The target was a YdhG-like domain-containing protein from Cellulomonas, or possibly one domain of it. Its binding site spanned several strands and neighbouring loops, rich in aromatic and basic side chains.

Target sequence: MSIDEYVAALPADQAAVATALRSRIDAGLPDAEGRMWHGHPVWLRGDDPVAGFKAFPRWVTLLLWHGSEVTEATDALTASADGTRWSLKITAPDEVDESALDGWLTQLAR

Starting binder, a 118-residue nanobody: QVQLVESGGGLVQAGGSLRLSCAASGSTFSIGDVGWYRQAPGKERELVAAILIAADYTYYADSVKGRFTISRDNAKNTVYLQMNSLKPEDTAVYYCAAGVYPEGGFYWGQGTQVTVSS

All structures and outcomes here were computed, and none was measured. Numbering runs sequentially along each chain and follows no antibody scheme.

At the start, the binder's CDR2 loop lay against a target surface that included Lys54, Phe56, Thr61, Leu63, Trp65 and Arg85. The framework met target residues Phe56 to Trp59, while CDR1 reached target His40 and CDR3 target His38. Each mutant was made from, and compared with, the best design so far, called the template.

## Asp33Tyr

The prediction for Asp33Tyr in CDR1 was that binding went down. Binder Asp33 had formed a hydrogen bond with target His40. Tyrosine is much larger and uncharged, so it may have been unable to keep that bond, but the mutant could not be placed reliably on the target. The template kept its aspartate.

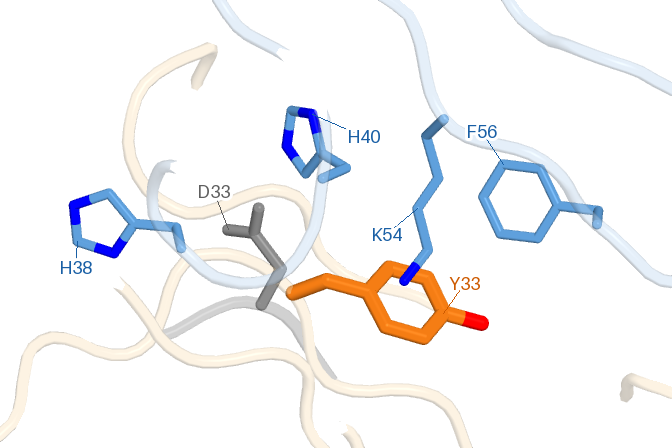
Asp33Tyr overlaid on the template's pose, with the old side chain in gray, the new one in orange, and target His38, His40, Lys54 and Phe56 in blue. These views use one predicted model apiece and draw its polar contacts as dashes; the discussion ignores those that don't recur across predictions.

## Tyr57Lys

When Tyr57Lys was introduced into CDR2, the modelled complex was weaker. The binder's tyrosine had packed against target Phe56, Thr61, Leu63 and Ser87 and hydrogen-bonded to Thr61. No dependable pose emerged with lysine, whose flexible, charged side chain was probably a poor substitute for a ring on this partly hydrophobic surface.

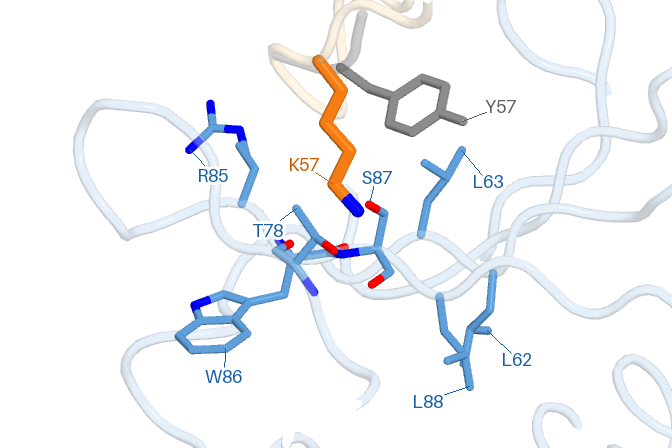
Tyr57Lys overlaid on the template's pose, near target Leu63, Arg85, Trp86 and Ser87.

## Ala55Glu

Ala55Glu, also in CDR2, was predicted to come out behind the template. Binder Ala55 had rested on target Leu63 and Trp65. The mutant's binding geometry was uncertain, but a carboxylate pressed against these nonpolar side chains would plausibly give up its water with little in return.

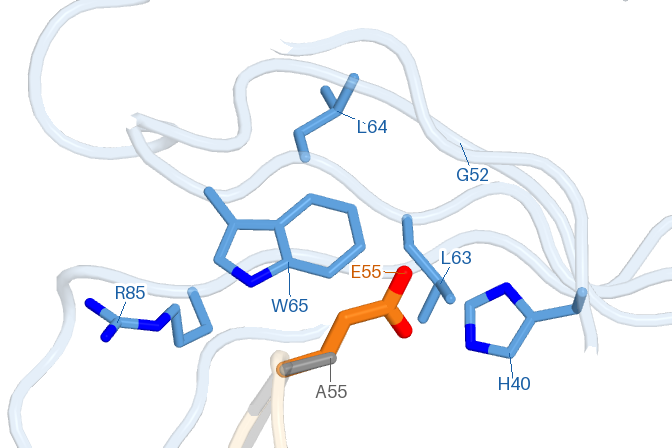
Ala55Glu overlaid on the template's pose, near target Leu63, Leu64, Trp65 and Arg85.

## Gly104Ser

With Gly104Ser in CDR3, computed binding improved. The glycine had only grazed target Met36 and Gly39, and the serine made similarly faint contact with target Met1. Elsewhere, binder Leu52 gained packing against target Phe56. The serine's own contacts did not explain the gain, which may have come indirectly from a less flexible loop. This mutant became the template.

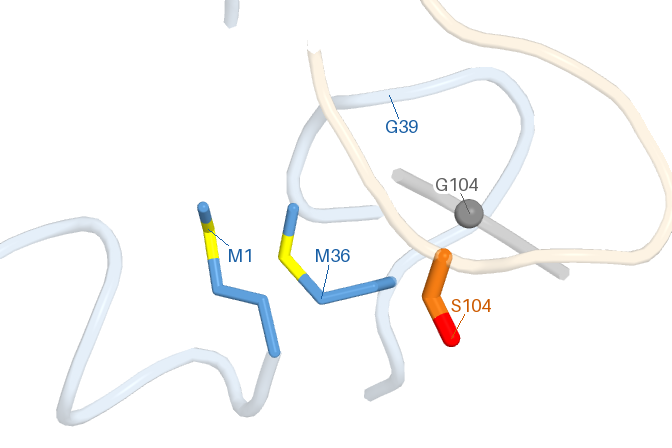
Gly104Ser with target Met1, Met36 and Gly39.

## Leu52Val

For Leu52Val in CDR2, the predicted outcome was a large loss of affinity. Binder Leu52 had lain against target Lys54, Phe56 and Leu63, whereas the mutant had no trustworthy pose. Valine is also hydrophobic, but it is shorter and branches closer to the backbone, which suggested that reach and shape mattered here. The leucine stayed.

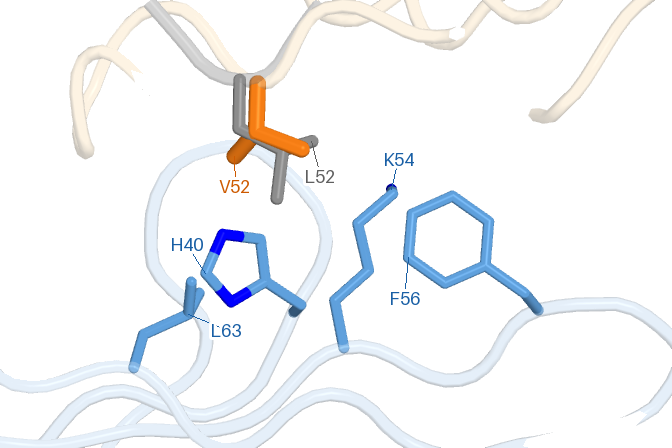
Leu52Val with target His40, Lys54, Phe56 and Leu63.

## Tyr57Gln

The prediction for Tyr57Gln in CDR2 was that binding fell sharply, and the mutant's position on the target was unresolved. Glutamine could in principle replace the tyrosine's hydrogen bond to target Thr61, but it has no ring to lay against target Phe56 and Leu63. Taken with the lysine mutant, this pointed to lost aromatic packing more than to unwanted charge.

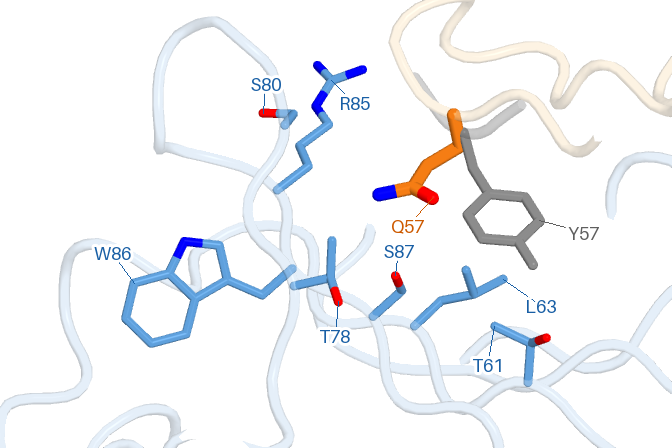
Tyr57Gln overlaid on the template's pose, near target Thr61, Leu63 and Ser87.

## Asp33Asn

When Asp33Asn was introduced into CDR1, the modelled complex was far weaker and had no well-defined arrangement. Asparagine keeps aspartate's size and can still form hydrogen bonds, but it lacks the charge. Since both neutral replacements lost ground, the carboxylate itself was probably what suited target His40, with target Lys54 also nearby.

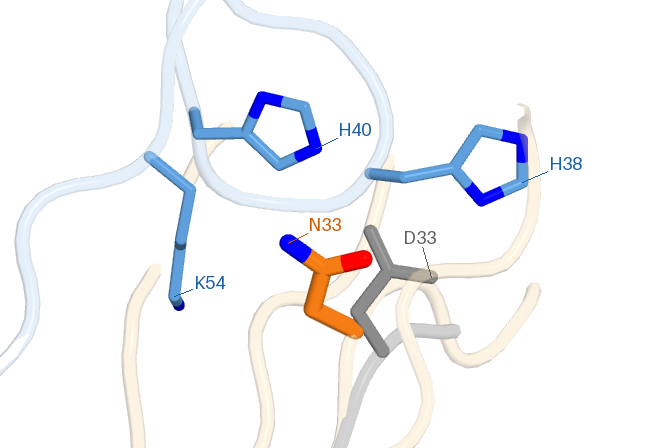
Asp33Asn overlaid on the template's pose, near target His38, His40 and Lys54.

## Asp56His

Asp56His in CDR2 was expected to fall far behind the template. Binder Asp56 had packed against target Ser80 and Arg85 while sitting close to the like charge of target Asp82. Histidine would remove that repulsion, but also any attraction to the arginine, and its ring needs more room. Those costs may have dominated, though there was no reliable pose to confirm it.

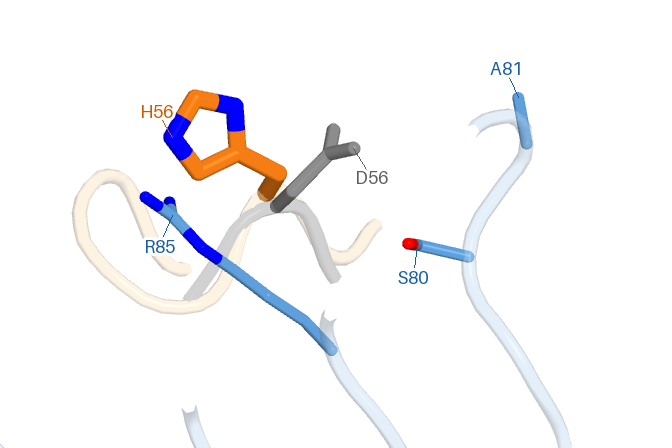
Asp56His overlaid on the template's pose, near target Ser80, Ala81 and Arg85.

## Phe106Tyr

In the case of Phe106Tyr in CDR3, predicted binding improved. The phenylalanine had brushed target Lys54, and the tyrosine lightly touched both that residue and target Gly39. Adding a hydroxyl while keeping the ring may have suited a partly exposed edge of the interface, although contacts this faint did not establish a cause. The replacement joined Gly104Ser in the template.

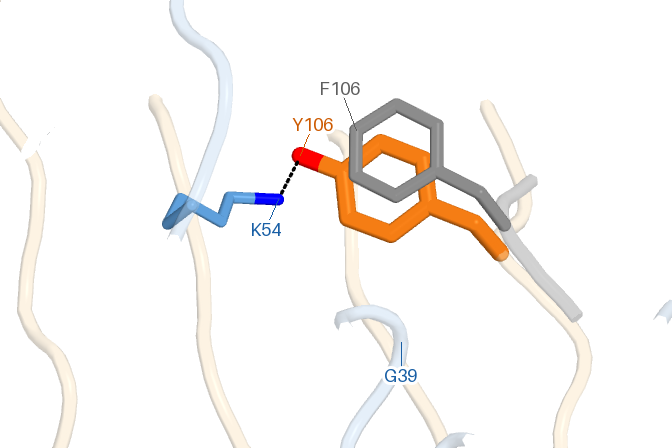
Phe106Tyr with target Gly39 and Lys54.

## Ala55Phe

For Ala55Phe in CDR2, the computed outcome was a large gain of affinity. Alanine had reached only target Leu63 and Trp65, while phenylalanine kept both and extended to target Leu64, Arg85 and Trp86. The ring appeared to fill a largely nonpolar space that a methyl group had left open, a reading that also fitted the loss with glutamate.

The pose shifted as well. Binder Asp56 gained a hydrogen bond to the backbone of target Ala81, binder Tyr57 gained one to target Trp59, and binder Tyr59 came to rest on target Phe56. Packing was lost between binder Tyr37 and target Pro57, binder Leu47 and target Trp59, and binder Ala50 and target Phe56. The template now carried Ala55Phe+Gly104Ser+Phe106Tyr.

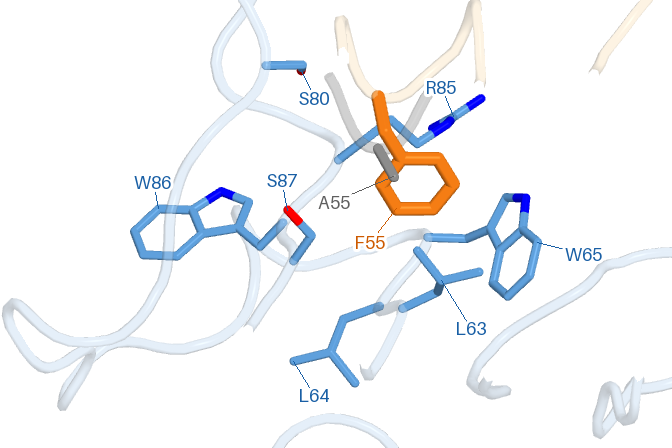
Ala55Phe, with the previous binder overlaid on the new pose, near target Leu63, Leu64, Trp65, Arg85 and Trp86.

## Tyr59Leu

The prediction for Tyr59Leu in CDR2 was that binding went down. The binder's tyrosine had covered target Phe56, Pro57 and Trp59. Leucine kept the two aromatic partners but missed the proline, and binder Leu52 lost its contact with target Lys54. A broad, flat ring probably spanned this patch better than a branched chain, and the template kept it.

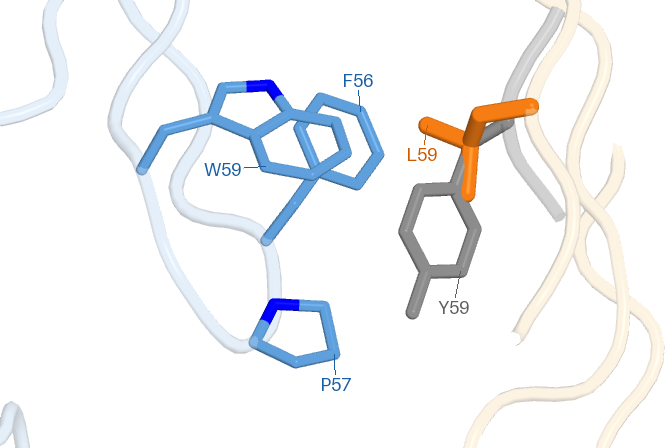
Tyr59Leu with target Phe56, Pro57 and Trp59.

## Gly105Gln

When Gly105Gln was introduced into CDR3, the modelled complex was weaker. Glycine and glutamine alike only skimmed target His38, so the contacts offered no explanation. The loop may have relied on a backbone shape that glycine adopts more easily. The replacement was not carried forward.

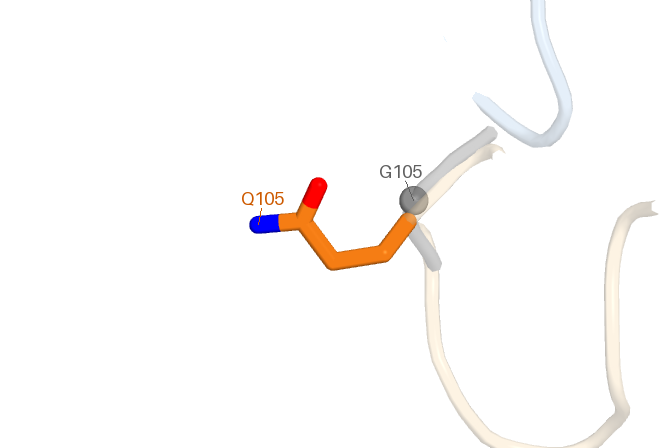
Gly105Gln, with no target residue near enough to be drawn.

## Gly99His

Gly99His in CDR3 was predicted to come out far behind the template. Where glycine had scarcely met target His38, the new histidine packed against it and hydrogen-bonded to its backbone. However, binder Val100 lost its backbone hydrogen bond to that same residue, binder Tyr101 left target Trp37, and binder Leu47 left target Phe56. The added bulk seemed to win local contacts by displacing others.

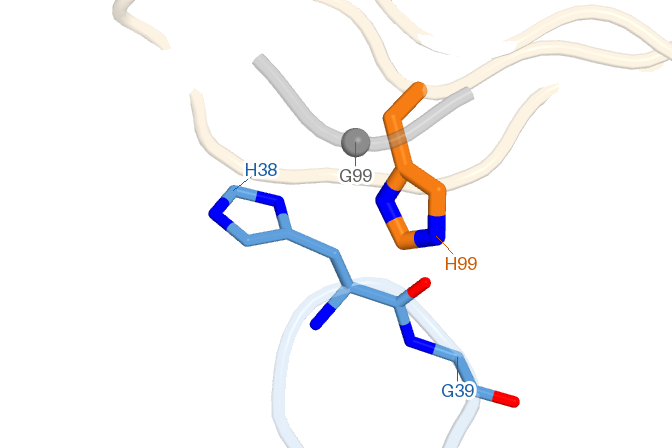
Gly99His with target His38 and Gly39.

## Tyr106Gly

With Tyr106Gly in CDR3, computed binding suffered badly. In the current template, binder Tyr106 packed against target His38 and Gly39. Glycine made no lasting contact, and the pose changed. Binder Tyr101 moved from target Trp37 and His38 to target Ala55, Phe56 and Pro57, while binder Val100 lost its backbone hydrogen bond to target His38. The ring at position 106 had probably helped hold CDR3 in place.

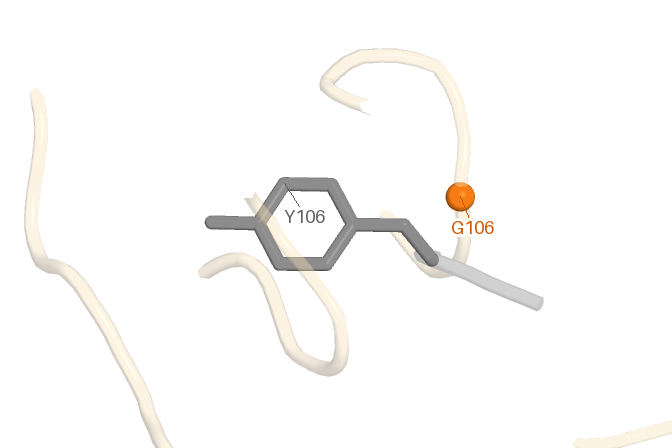
Tyr106Gly, with the template overlaid on the new pose and no target residue near enough to be drawn.

## Gly99Glu

For Gly99Glu in CDR3, the predicted outcome was a large loss of affinity. Glutamate packed against target His38, which glycine had hardly reached, but the hydrogen bond between the backbones of binder Ser104 and target His38 disappeared. Two chemically different side chains had now each cost CDR3 a backbone bond, suggesting that position 99 needed glycine's small size or flexibility.

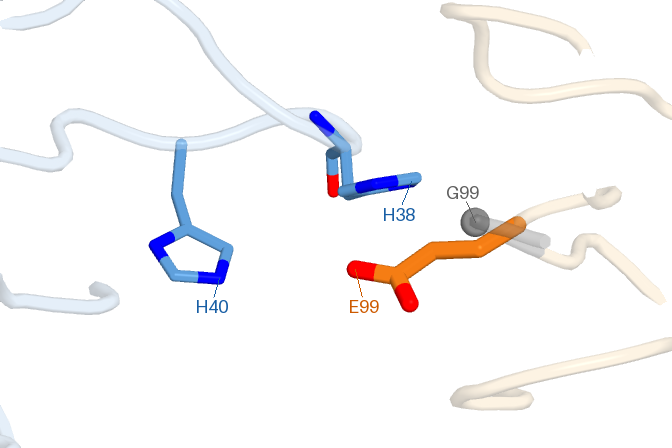
Gly99Glu with target His38 and His40.

## Tyr101Pro

The prediction for Tyr101Pro in CDR3 was that binding dropped. The tyrosine had lain against target Trp37 and His38, and proline kept only the histidine. Binder Val100 also lost its backbone hydrogen bond to target His38. Either the missing aromatic ring or proline's constraint on the backbone could have been responsible. The template was unchanged.

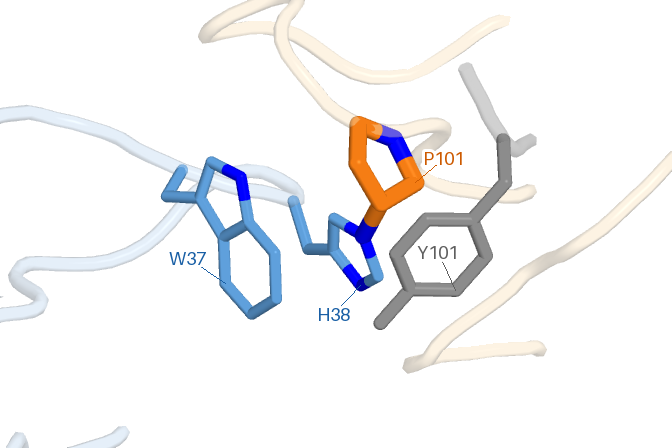
Tyr101Pro, with the template overlaid on the new pose, near target Trp37 and His38.

## The best design and what the predictions favored

The best design was Ala55Phe+Gly104Ser+Phe106Tyr. It was predicted to bind far better than the starting nanobody, and its interface was modelled with confidence.

Final sequence: QVQLVESGGGLVQAGGSLRLSCAASGSTFSIGDVGWYRQAPGKERELVAAILIAFDYTYYADSVKGRFTISRDNAKNTVYLQMNSLKPEDTAVYYCAAGVYPESGYYWGQGTQVTVSS

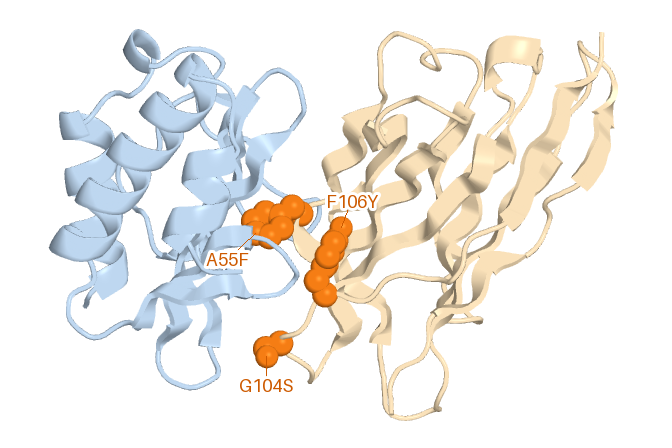
The whole final complex, with the target in pale blue, the binder in pale orange and the side chains that differ from the start as orange spheres.

The predictions favored a CDR2 built around large hydrophobic and aromatic side chains. Binder Phe55, the largest single gain, covered the patch around target Leu63, Trp65 and Trp86, and binder Leu52 reached target Lys54 and Leu63. Binder Tyr57 combined ring packing with hydrogen bonds to target Trp59 and Thr61, while binder Tyr59 spanned target Phe56, Pro57 and Trp59. In the framework, Leu47 added packing and Asp62 formed a salt bridge with target Arg58, though neither was varied.

In CDR3, the predictions favored a loop fitted closely around target His38, with backbone hydrogen bonds from binder Val100, Glu103 and Ser104. That fit went with tyrosines at binder positions 101 and 106, serine at 104, and glycines at 99 and 105. Aspartate was preferred at binder positions 33 and 56, although both were tested before Ala55Phe shifted the pose, and Asp33 was not among the final contacts.

The changes to avoid in the binder, on these predictions, were removing those aspartates' charges, putting an acid at 55, shortening Leu52, adding bulk at 99 or 105, and giving up an aromatic ring at 57, 59, 101 or 106.